Biochemist: The target is a Bacillus protein containing a DUF3055 domain, and the binder is a nanobody, numbered sequentially along its chain.

Target: MFDYLYQTTEDTKVHHVGFVTNDFRYDLALIYTNQFFGKTMILCIQSGTSALFDHSDLDDIDMVQSVFKLRTPQEAAEIANFLRYQISNLPFENQY

Starting nanobody: EVQLVESGGGLVQAGGSLRLSCVASGITEPIKYWAWYRQPPGNERDWVATIAFDKPYYADSVKGRFTVSRDNAKNTLYLQMNSLEPEDTATYYCWDITNRIWGQGTLVTVSS

In silico complex, binder last:
């Protein structure tokens, strides 16, 4: 038996992007959910992982490399920079 | 029209040191992600070092010998290269990850 912490449904956009870096393919799904306040869920097919990101999370190259199991910090920096332009700014993130 | 200009290359004997500079112009904000690459003669460009904000990262082949740093007031990226080996001979390029712009390169020759 389990107790719900929450149960909700939303209509949202999923942005699919595939790219190649250093001869290795990555397929990402970016889920622009409202469920996790100001963070975008990013799934990577190749690493089998997902995580929640905002712009400040992308500043941590070590975390980006670890989450997506990327081969080098340079690859992580390239991907982090790309993702920074893909993550939407929610209104409450800009309120202060 | 961001431009990157490398300098500081030259001929040096094995075991020596060189300091490379990369000056950015035409920018309105400090470059967040900068990298050094090198192209050995007859080979492809290889990653050397990256600075993401103020955190440095290095290829295994240069770790402990090379130090990347930046001076935002001068819009300049540096590469301090110590304990140089003949295998470090290459044209060194500065790479602006965000604007996706290469510099023109500076040649480093390490003689045995």
């Amino acid at each position: 038996m389990f107790d719900y912490l929450y149960q909700t449904t939303e209509d949202t956009k999923v942005h699919h992007v595939g790219f190649v870096t250093n001869d290795f393919r990555y397929d990402l799904a970016l889920i622009y959910t409202n469920q996790f306040f100001g963070k975008t869920m990013i799934l990577c097919i190749q690493s089998g992982t997902s995580a929640l990101f905002d712009h400040s999370d992308l500043d941590d190259i070590d975390m980006v490399q670890s989450v997506f199991k990327l081969r080098t910090p340079q690859e992580a920096a390239e991907i982090a920079n790309f993702l920074r332009y893909q993550i939407s700014n929610l209104p409450f993130e800009n309120q202060y | 029209e961001v431009q990157l200009v490398e300098s500081g290359g030259g001929l040096v004997q094995a075991g020596g040191s060189l300091r490379l500079s990369c000056v950015a112009s035409g920018i309105t904000e400090p470059i967040k992600y900068w990298a050094w690459y090198r192209q050995p003669p007859g080979n492809e460009r290889d990653w050397v070092a990256t600075i993401a904000f103020d955190k440095p990262y290095y290829a295994d082949s240069v770790k402990g010998r090379f130090t990347v740093s930046r001076d935002n007031a001068k819009n300049t990226l540096y590469l301090q290269m110590n304990s140089l080996e003949p295998e470090d001979t290459a044209t060194y390029y500065c790479w602006d990850i965000t604007n996706r712009i290469w510099g023109q390169g500076t040649l480093v020759t390490v003689s045995s």

Where is the site?

Structural biologist: On a largely helical surface spanning Leu58 to Asp62 and Thr72 to Tyr85. Those ranges identify target residues throughout; the others we discuss are the nanobody's. All structures and binding outcomes are computed, with no experiment behind them.

Biochemist: Tyr33 in CDR1 touches Asn81 and hydrogen-bonds to Arg84, while Tyr57 in CDR2 lies against Ile61, Asp62 and Pro73. Is Y33W+Y57I a gain or a loss?

Structural biologist: A large predicted loss, with no reliable pose. Tryptophan may crowd its neighbours, or isoleucine may cover less surface than a ring.

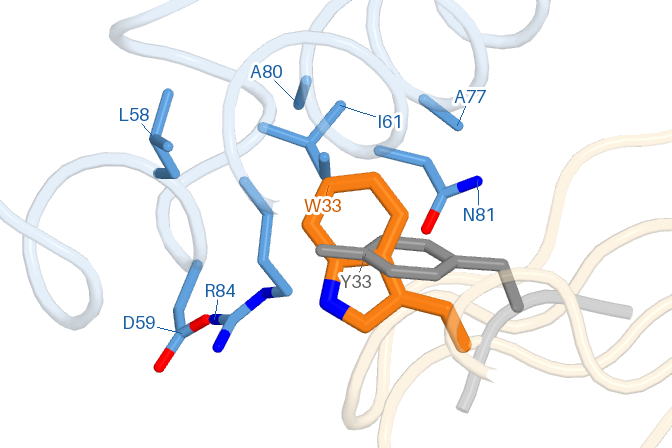
Y33W near Asn81 and Arg84, with old side chains gray, new ones orange and target residues blue. Only one of the repeated predictions is pictured each time, with dashes for its possible hydrogen bonds; a bond that most other predictions lack is treated as absent in the text.

Biochemist: In CDR3, Ile97 contacts Glu78 and Asn81, and Thr98 hydrogen-bonds to Asn81 and touches Tyr85. Which way does Y57K+I97L+T98P shift affinity?

Structural biologist: Sharply downward in the prediction, and placement becomes uncertain. Proline may distort the loop, though any of these replacements could be responsible.

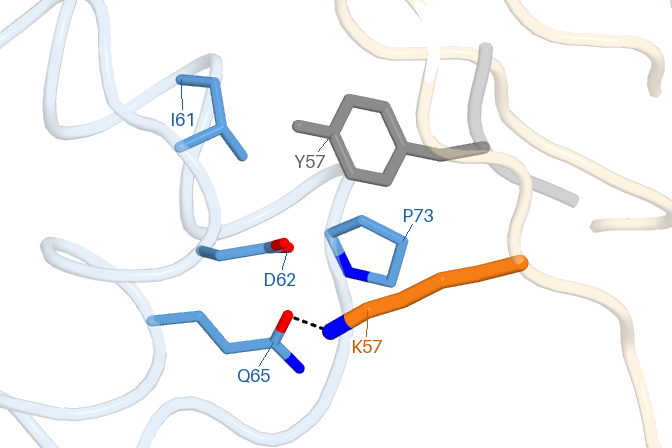
Y57K beside Ile61, Asp62 and Pro73.

Biochemist: At those same positions, does Y57L+T98E tighten or loosen the complex?

Structural biologist: The modelled complex loosens greatly and has no dependable geometry. Position 57 may prefer a ring, or Glu98 may be repelled by nearby Glu78. The starting design remains the baseline.

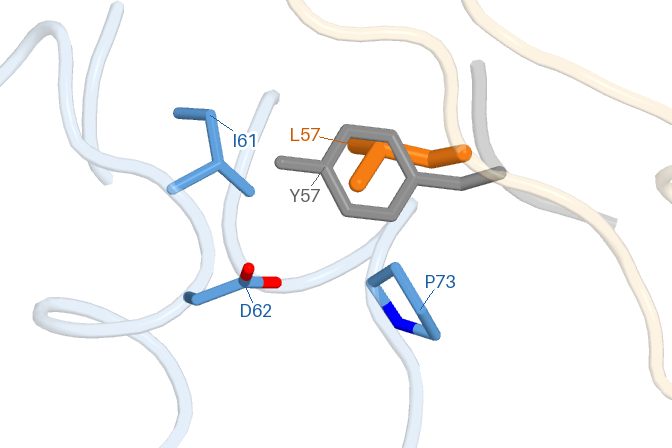
Y57L beside Ile61, Asp62 and Pro73.

Biochemist: Ala52 in CDR2 touches only Ile61. Is Y33F+A52F favourable?

Structural biologist: Yes, it is predicted to be, and becomes the baseline. Phe33 gives up the hydrogen bond but rests against Asn81 and Arg84. Phe52 reaches Asp59, Ile61, Ala77 and Ala80. Covering that largely nonpolar patch probably helps, although neither replacement appears alone.

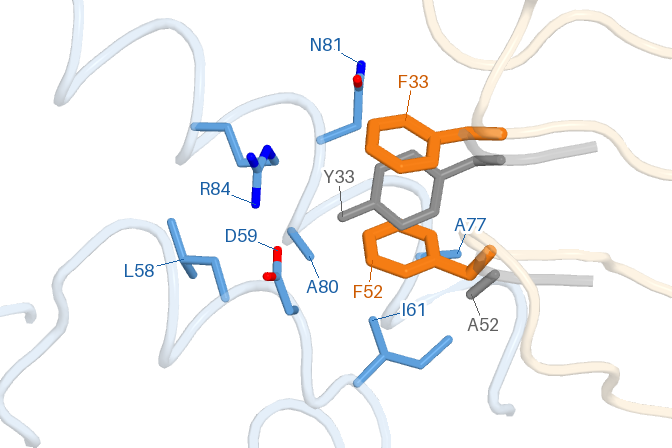
Y33F+A52F around Ile61, Ala77, Ala80 and Arg84.

Biochemist: Ala35 in CDR1 grazes Gln74, and Trp95 in CDR3 hydrogen-bonds to Glu78. Would F33Y+A35L+W95H, which also restores Tyr33, disrupt binding?

Structural biologist: Yes, severely, according to the model, which finds no convincing arrangement. Leucine may not fit, and histidine may not fill tryptophan's space.

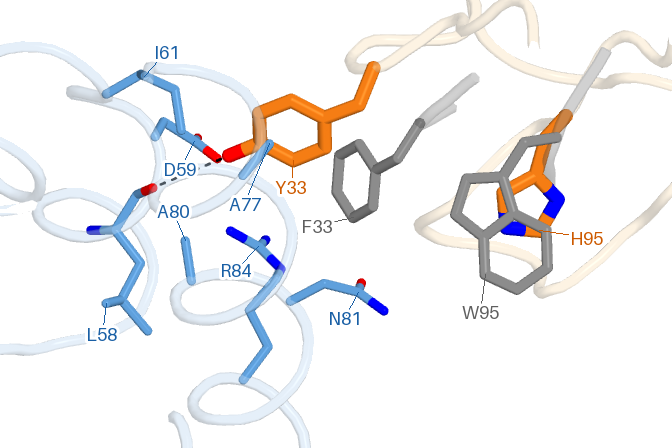
F33Y+W95H with Ala77, Asn81 and Arg84.

Biochemist: Phe52 covers the Ile61 patch and Thr98 bonds to Asn81. With F52L+T98A, would binding stay the same?

Structural biologist: No, it is expected to fall steeply, with the pose unresolved. Losing the flat ring or threonine's hydroxyl could explain that.

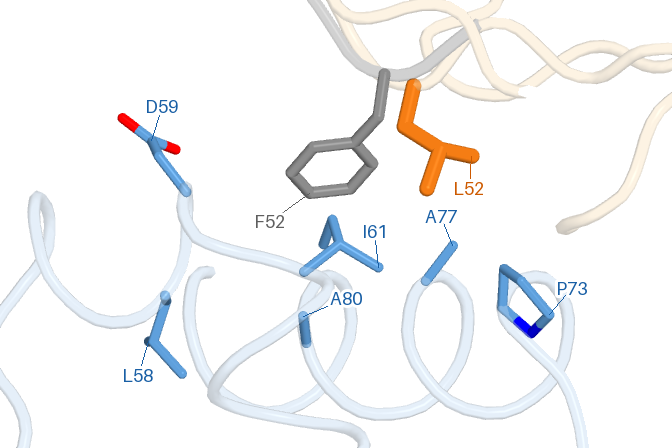
F52L facing Ile61, Ala77 and Ala80.

Biochemist: F33P+F52I+W95G replaces the rings contacting Arg84, Ile61 and Glu78, respectively. Gain or loss?

Structural biologist: A heavy predicted loss, without a credible complex. Much aromatic surface disappears, and proline and glycine may unsettle the backbone.

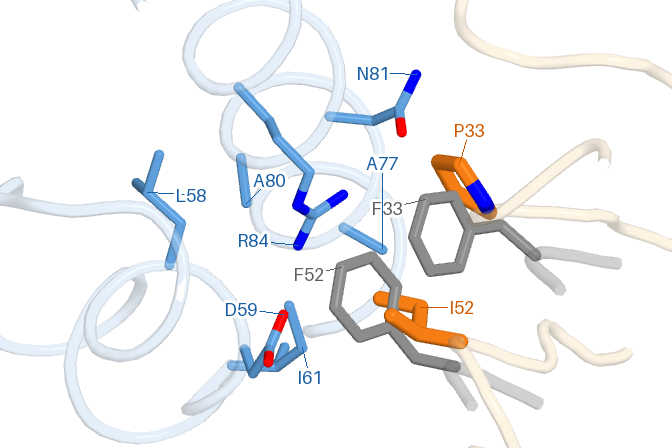
F52I+F33P near Ile61, Ala80 and Arg84.

Biochemist: Trp95 and Ile97 both meet Glu78. Where does W95R+I97V send affinity?

Structural biologist: Far down, by the calculation, even though Arg95 forms a salt bridge with Glu78. Val97 misses Asn81. Phe33 trades Arg84 for Ala77 and Glu78, Phe52 leaves Ala80, and framework Tyr37 stops packing against Gln74, while Trp47 gains a hydrogen bond there. The new charge pair apparently cannot compensate for the disturbed fit.

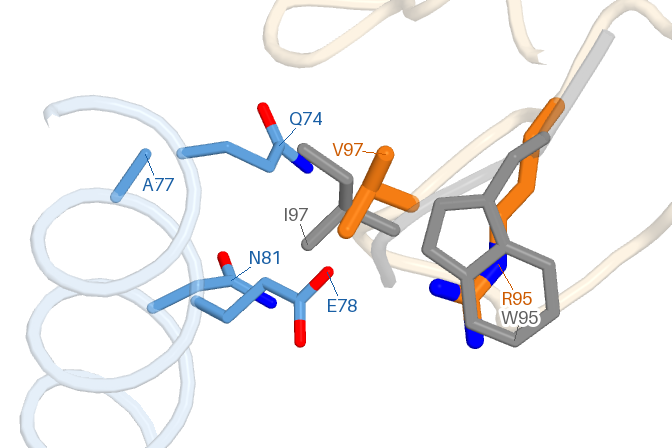
I97V+W95R around Gln74, Glu78 and Asn81.

Biochemist: Thr50 in CDR2 hydrogen-bonds to Gln74, close to Phe52's patch. Does T50E+F52P tighten the complex?

Structural biologist: It loosens it drastically in the model, leaving no trustworthy pose. Glutamate may be too long for threonine's place, and proline could bend CDR2.

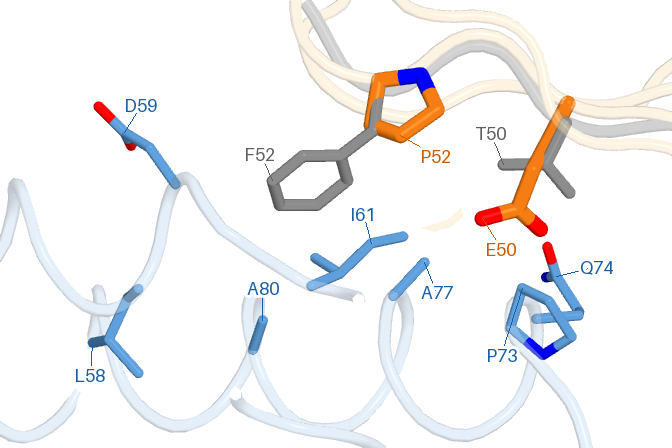
F52P+T50E, overlaid on the baseline pose, near Ile61 and Gln74.

Biochemist: Is A35D+F52N+W95R favourable, at the positions facing Gln74, Ile61 and Glu78?

Structural biologist: No, it is predicted to be highly unfavourable, and docking is uncertain. Burying aspartate and setting asparagine against nonpolar surface could both be costly.

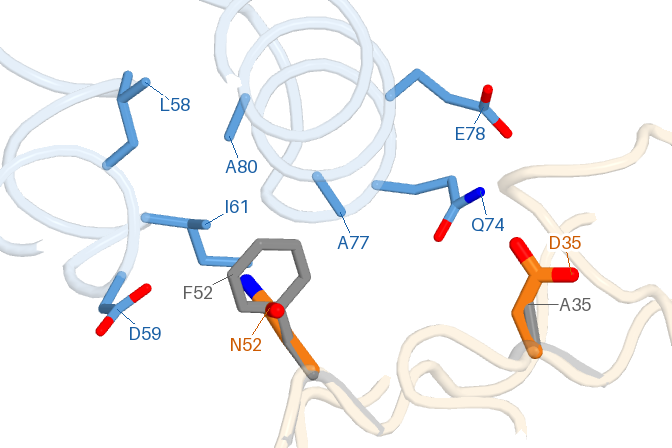
F52N+A35D, overlaid on the baseline pose, near Ile61, Gln74 and Glu78.

Biochemist: Phe53 in CDR2 leans on Asp59 and Arg84. Would F53Q+W95Y+I97D, which also alters both residues beside Glu78, disrupt binding?

Structural biologist: Yes, the computed damage is large, with no settled orientation. Repulsion between Asp97 and Glu78 is one plausible cause.

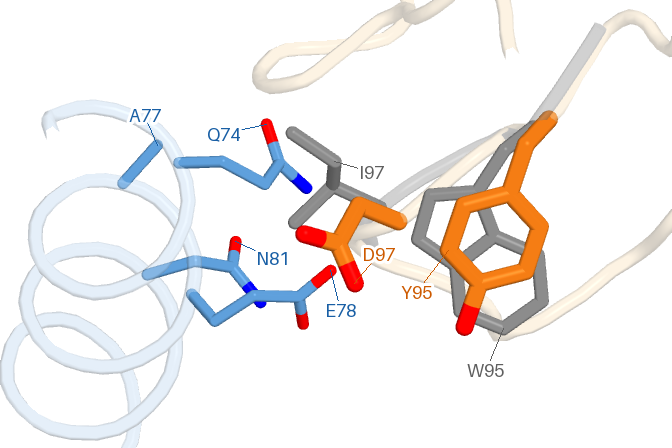
I97D+W95Y, overlaid on the baseline pose, near Glu78 and Asn81.

Biochemist: F52L+T98S revisits the Ile61 and Asn81 contacts, keeping a hydroxyl at 98. Would binding hold steady?

Structural biologist: No, predicted binding drops steeply and no pose is dependable. A hydroxyl does not rescue the Leu52 candidate, so leucine is suspect, though threonine's shape may also matter.

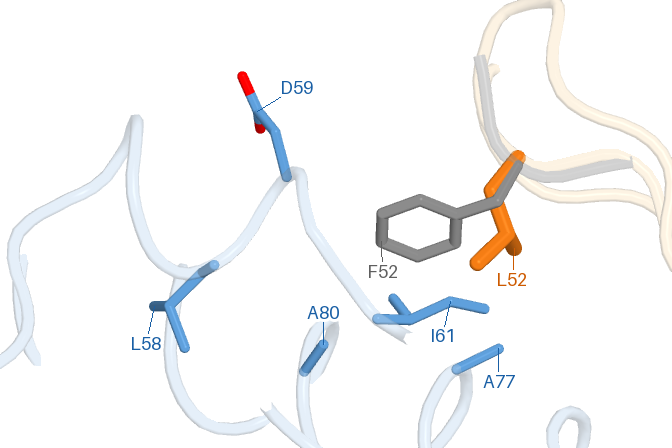
F52L, overlaid on the baseline pose, facing Ile61, Ala77 and Ala80.

Biochemist: What about F52Y+I97T, replacing the ring on Ile61 and the isoleucine against Glu78 and Asn81?

Structural biologist: A predicted gain, and the new baseline. Tyr52 still covers Asp59, Ile61 and Ala77, and hydrogen-bonds to Arg84 and the Leu58 backbone. Thr97 touches Ala77 and Glu78, bonds to Gln74, and reaches Asn81 through its backbone. Tyr57 also bonds to Asp62. Together these seem to outweigh Phe33 leaving Asn81 and Arg84, and Tyr37 losing its hydrogen bond to Gln74.

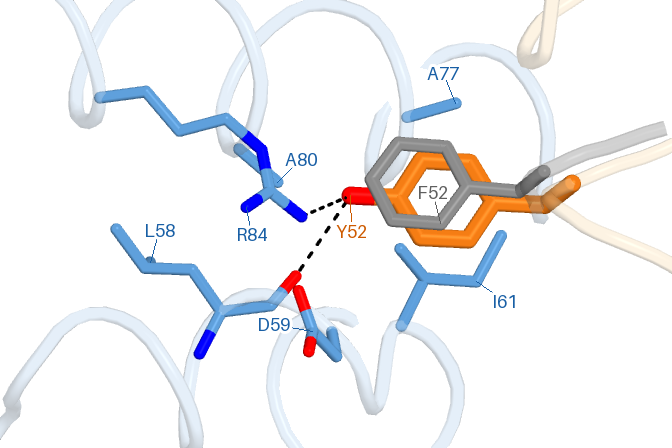
F52Y among Leu58, Asp59, Ile61 and Arg84.

Biochemist: Ala35 still skims Gln74, and Phe53 now touches just Asp59. How does A35I+F53M move affinity?

Structural biologist: Strongly downward, the model suggests, with no secure placement. Such modest contacts explain little, but position 35 may lack room for isoleucine.

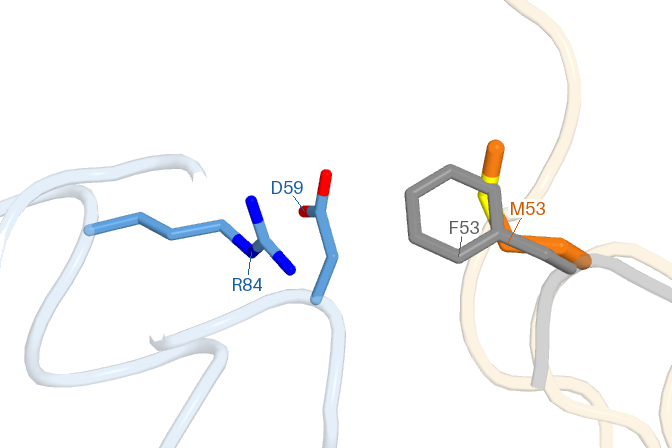
F53M, overlaid on the baseline pose, near Asp59 and Arg84.

Biochemist: Lys32 in CDR1 has no stable contact, Tyr52 bridges Leu58 and Arg84, and Tyr57 bonds to Asp62. Does K32R+Y52A+Y57H tighten or loosen things?

Structural biologist: It tightens the modelled complex and becomes the baseline. Arg32 hydrogen-bonds to Asn81 and lies against Arg84, despite their like charges. His57 keeps Ile61, Pro73 and the Asp62 bond. Ala52 touches only Ile61, but Phe33 now covers Ile61, Ala77 and Ala80. The patch seemingly accepts a ring from either position, though no single replacement can take the credit.

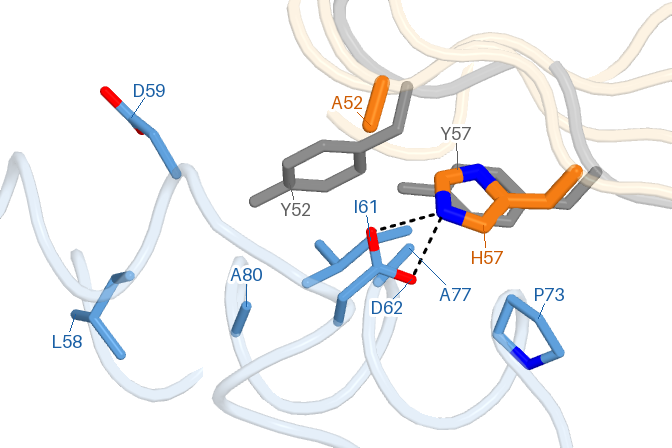
Y52A+Y57H around Ile61, Asp62, Pro73 and Ala77.

Biochemist: His57 bonds to Asp62, and Arg100 in CDR3 forms a salt bridge with Glu78. Is H57M+R100Y favourable?

Structural biologist: No, the predicted penalty is large. Met57 retains Ile61 and Pro73 but loses the Asp62 bond. Tyr100 bonds to Asn81 instead of Glu78, and Trp95 also releases Glu78. Depriving both acids of these partners is the likely cost.

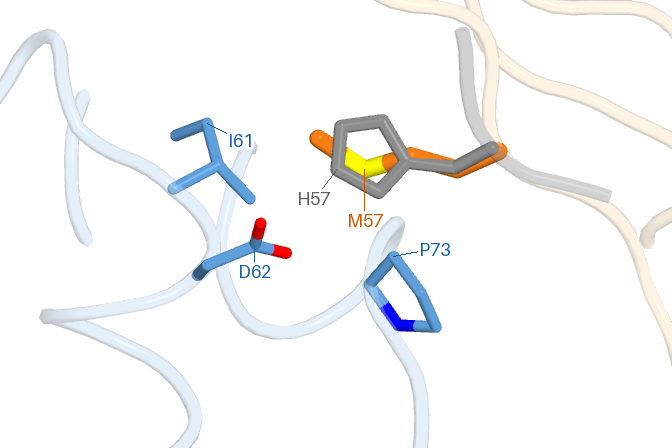
H57M beside Ile61, Asp62 and Pro73.

Biochemist: Thr97 bonds to Gln74, and Thr98's backbone to Asn81. Would T97K+T98S disrupt binding?

Structural biologist: Yes, badly, in a prediction that yields no reliable complex. Lysine could complement Glu78, but may be too long for this spot.

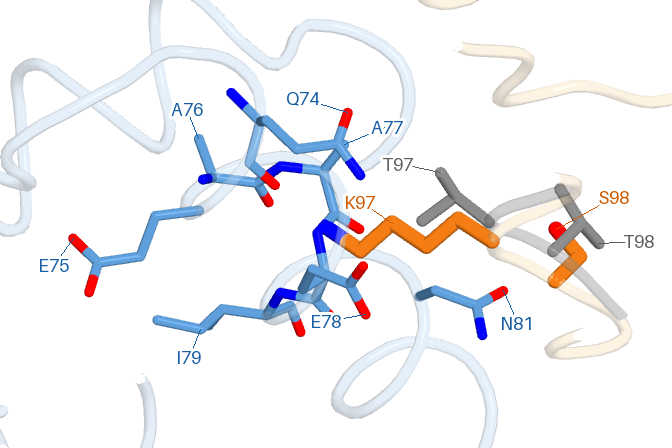
T97K+T98S, overlaid on the baseline pose, near Gln74, Glu78 and Asn81.

Biochemist: Ala35 brushes Gln74 and Thr50 bonds to it. Would A35E+T50Y leave binding unchanged?

Structural biologist: No, it is expected to decrease greatly, with the pose undetermined. Both larger side chains probably crowd Gln74.

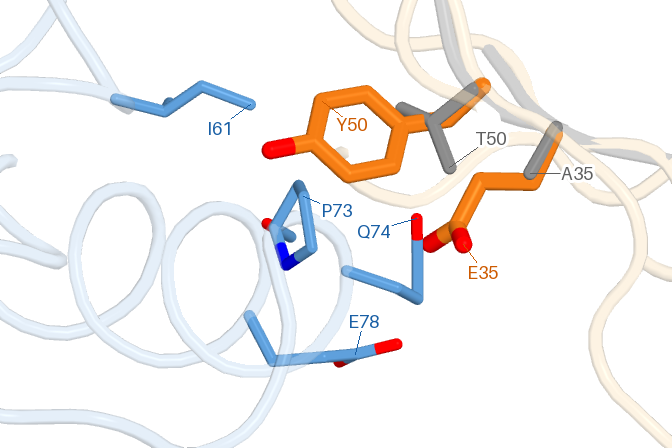
T50Y+A35E, overlaid on the baseline pose, near Pro73, Gln74 and Glu78.

Biochemist: Which candidate is best overall?

Structural biologist: The one carrying K32R+Y33F+Y57H+I97T relative to the start, with position 52 back to alanine. Its predicted binding is far better, and its interface is modelled with confidence.

Final nanobody: EVQLVESGGGLVQAGGSLRLSCVASGITEPIRFWAWYRQPPGNERDWVATIAFDKPHYADSVKGRFTVSRDNAKNTLYLQMNSLEPEDTATYYCWDTTNRIWGQGTLVTVSS

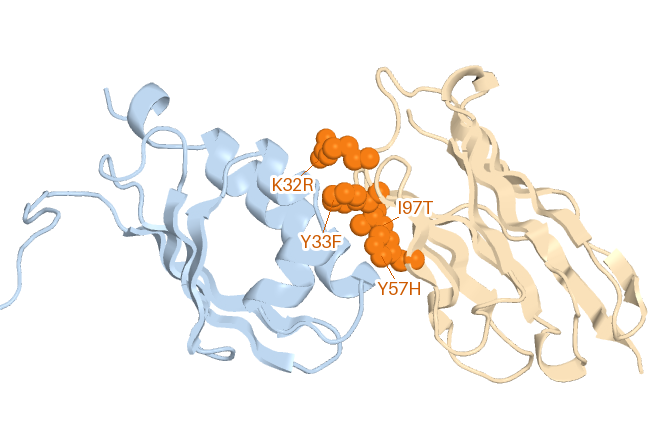
The whole final complex, target pale blue and binder pale orange, with side chains that differ from the start as orange spheres.

Biochemist: What does this target want from a binder?

Structural biologist: The predictions favour an aromatic ring over the target's Ile61, Ala77 and Ala80, supplied by Phe33 when position 52 is small. Position 57 suits a ring that covers Pro73 and hydrogen-bonds to Asp62, which also pairs with the nanobody's Lys55. Gln74 favours compact hydrogen-bonding partners, Thr50 and Thr97, with Tyr37 and Trp47 alongside. Trp95 and Arg100 hold Glu78, Arg32 and the Thr98 backbone meet Asn81, and Phe53 rests on Asp59.

The predictions argue against enlarging Ala35 or Thr50, replacing Trp95 or Thr98, putting a non-aromatic side chain at 57, or introducing prolines or acids at this interface. Those warnings are tentative for any one position, because every candidate combines several replacements.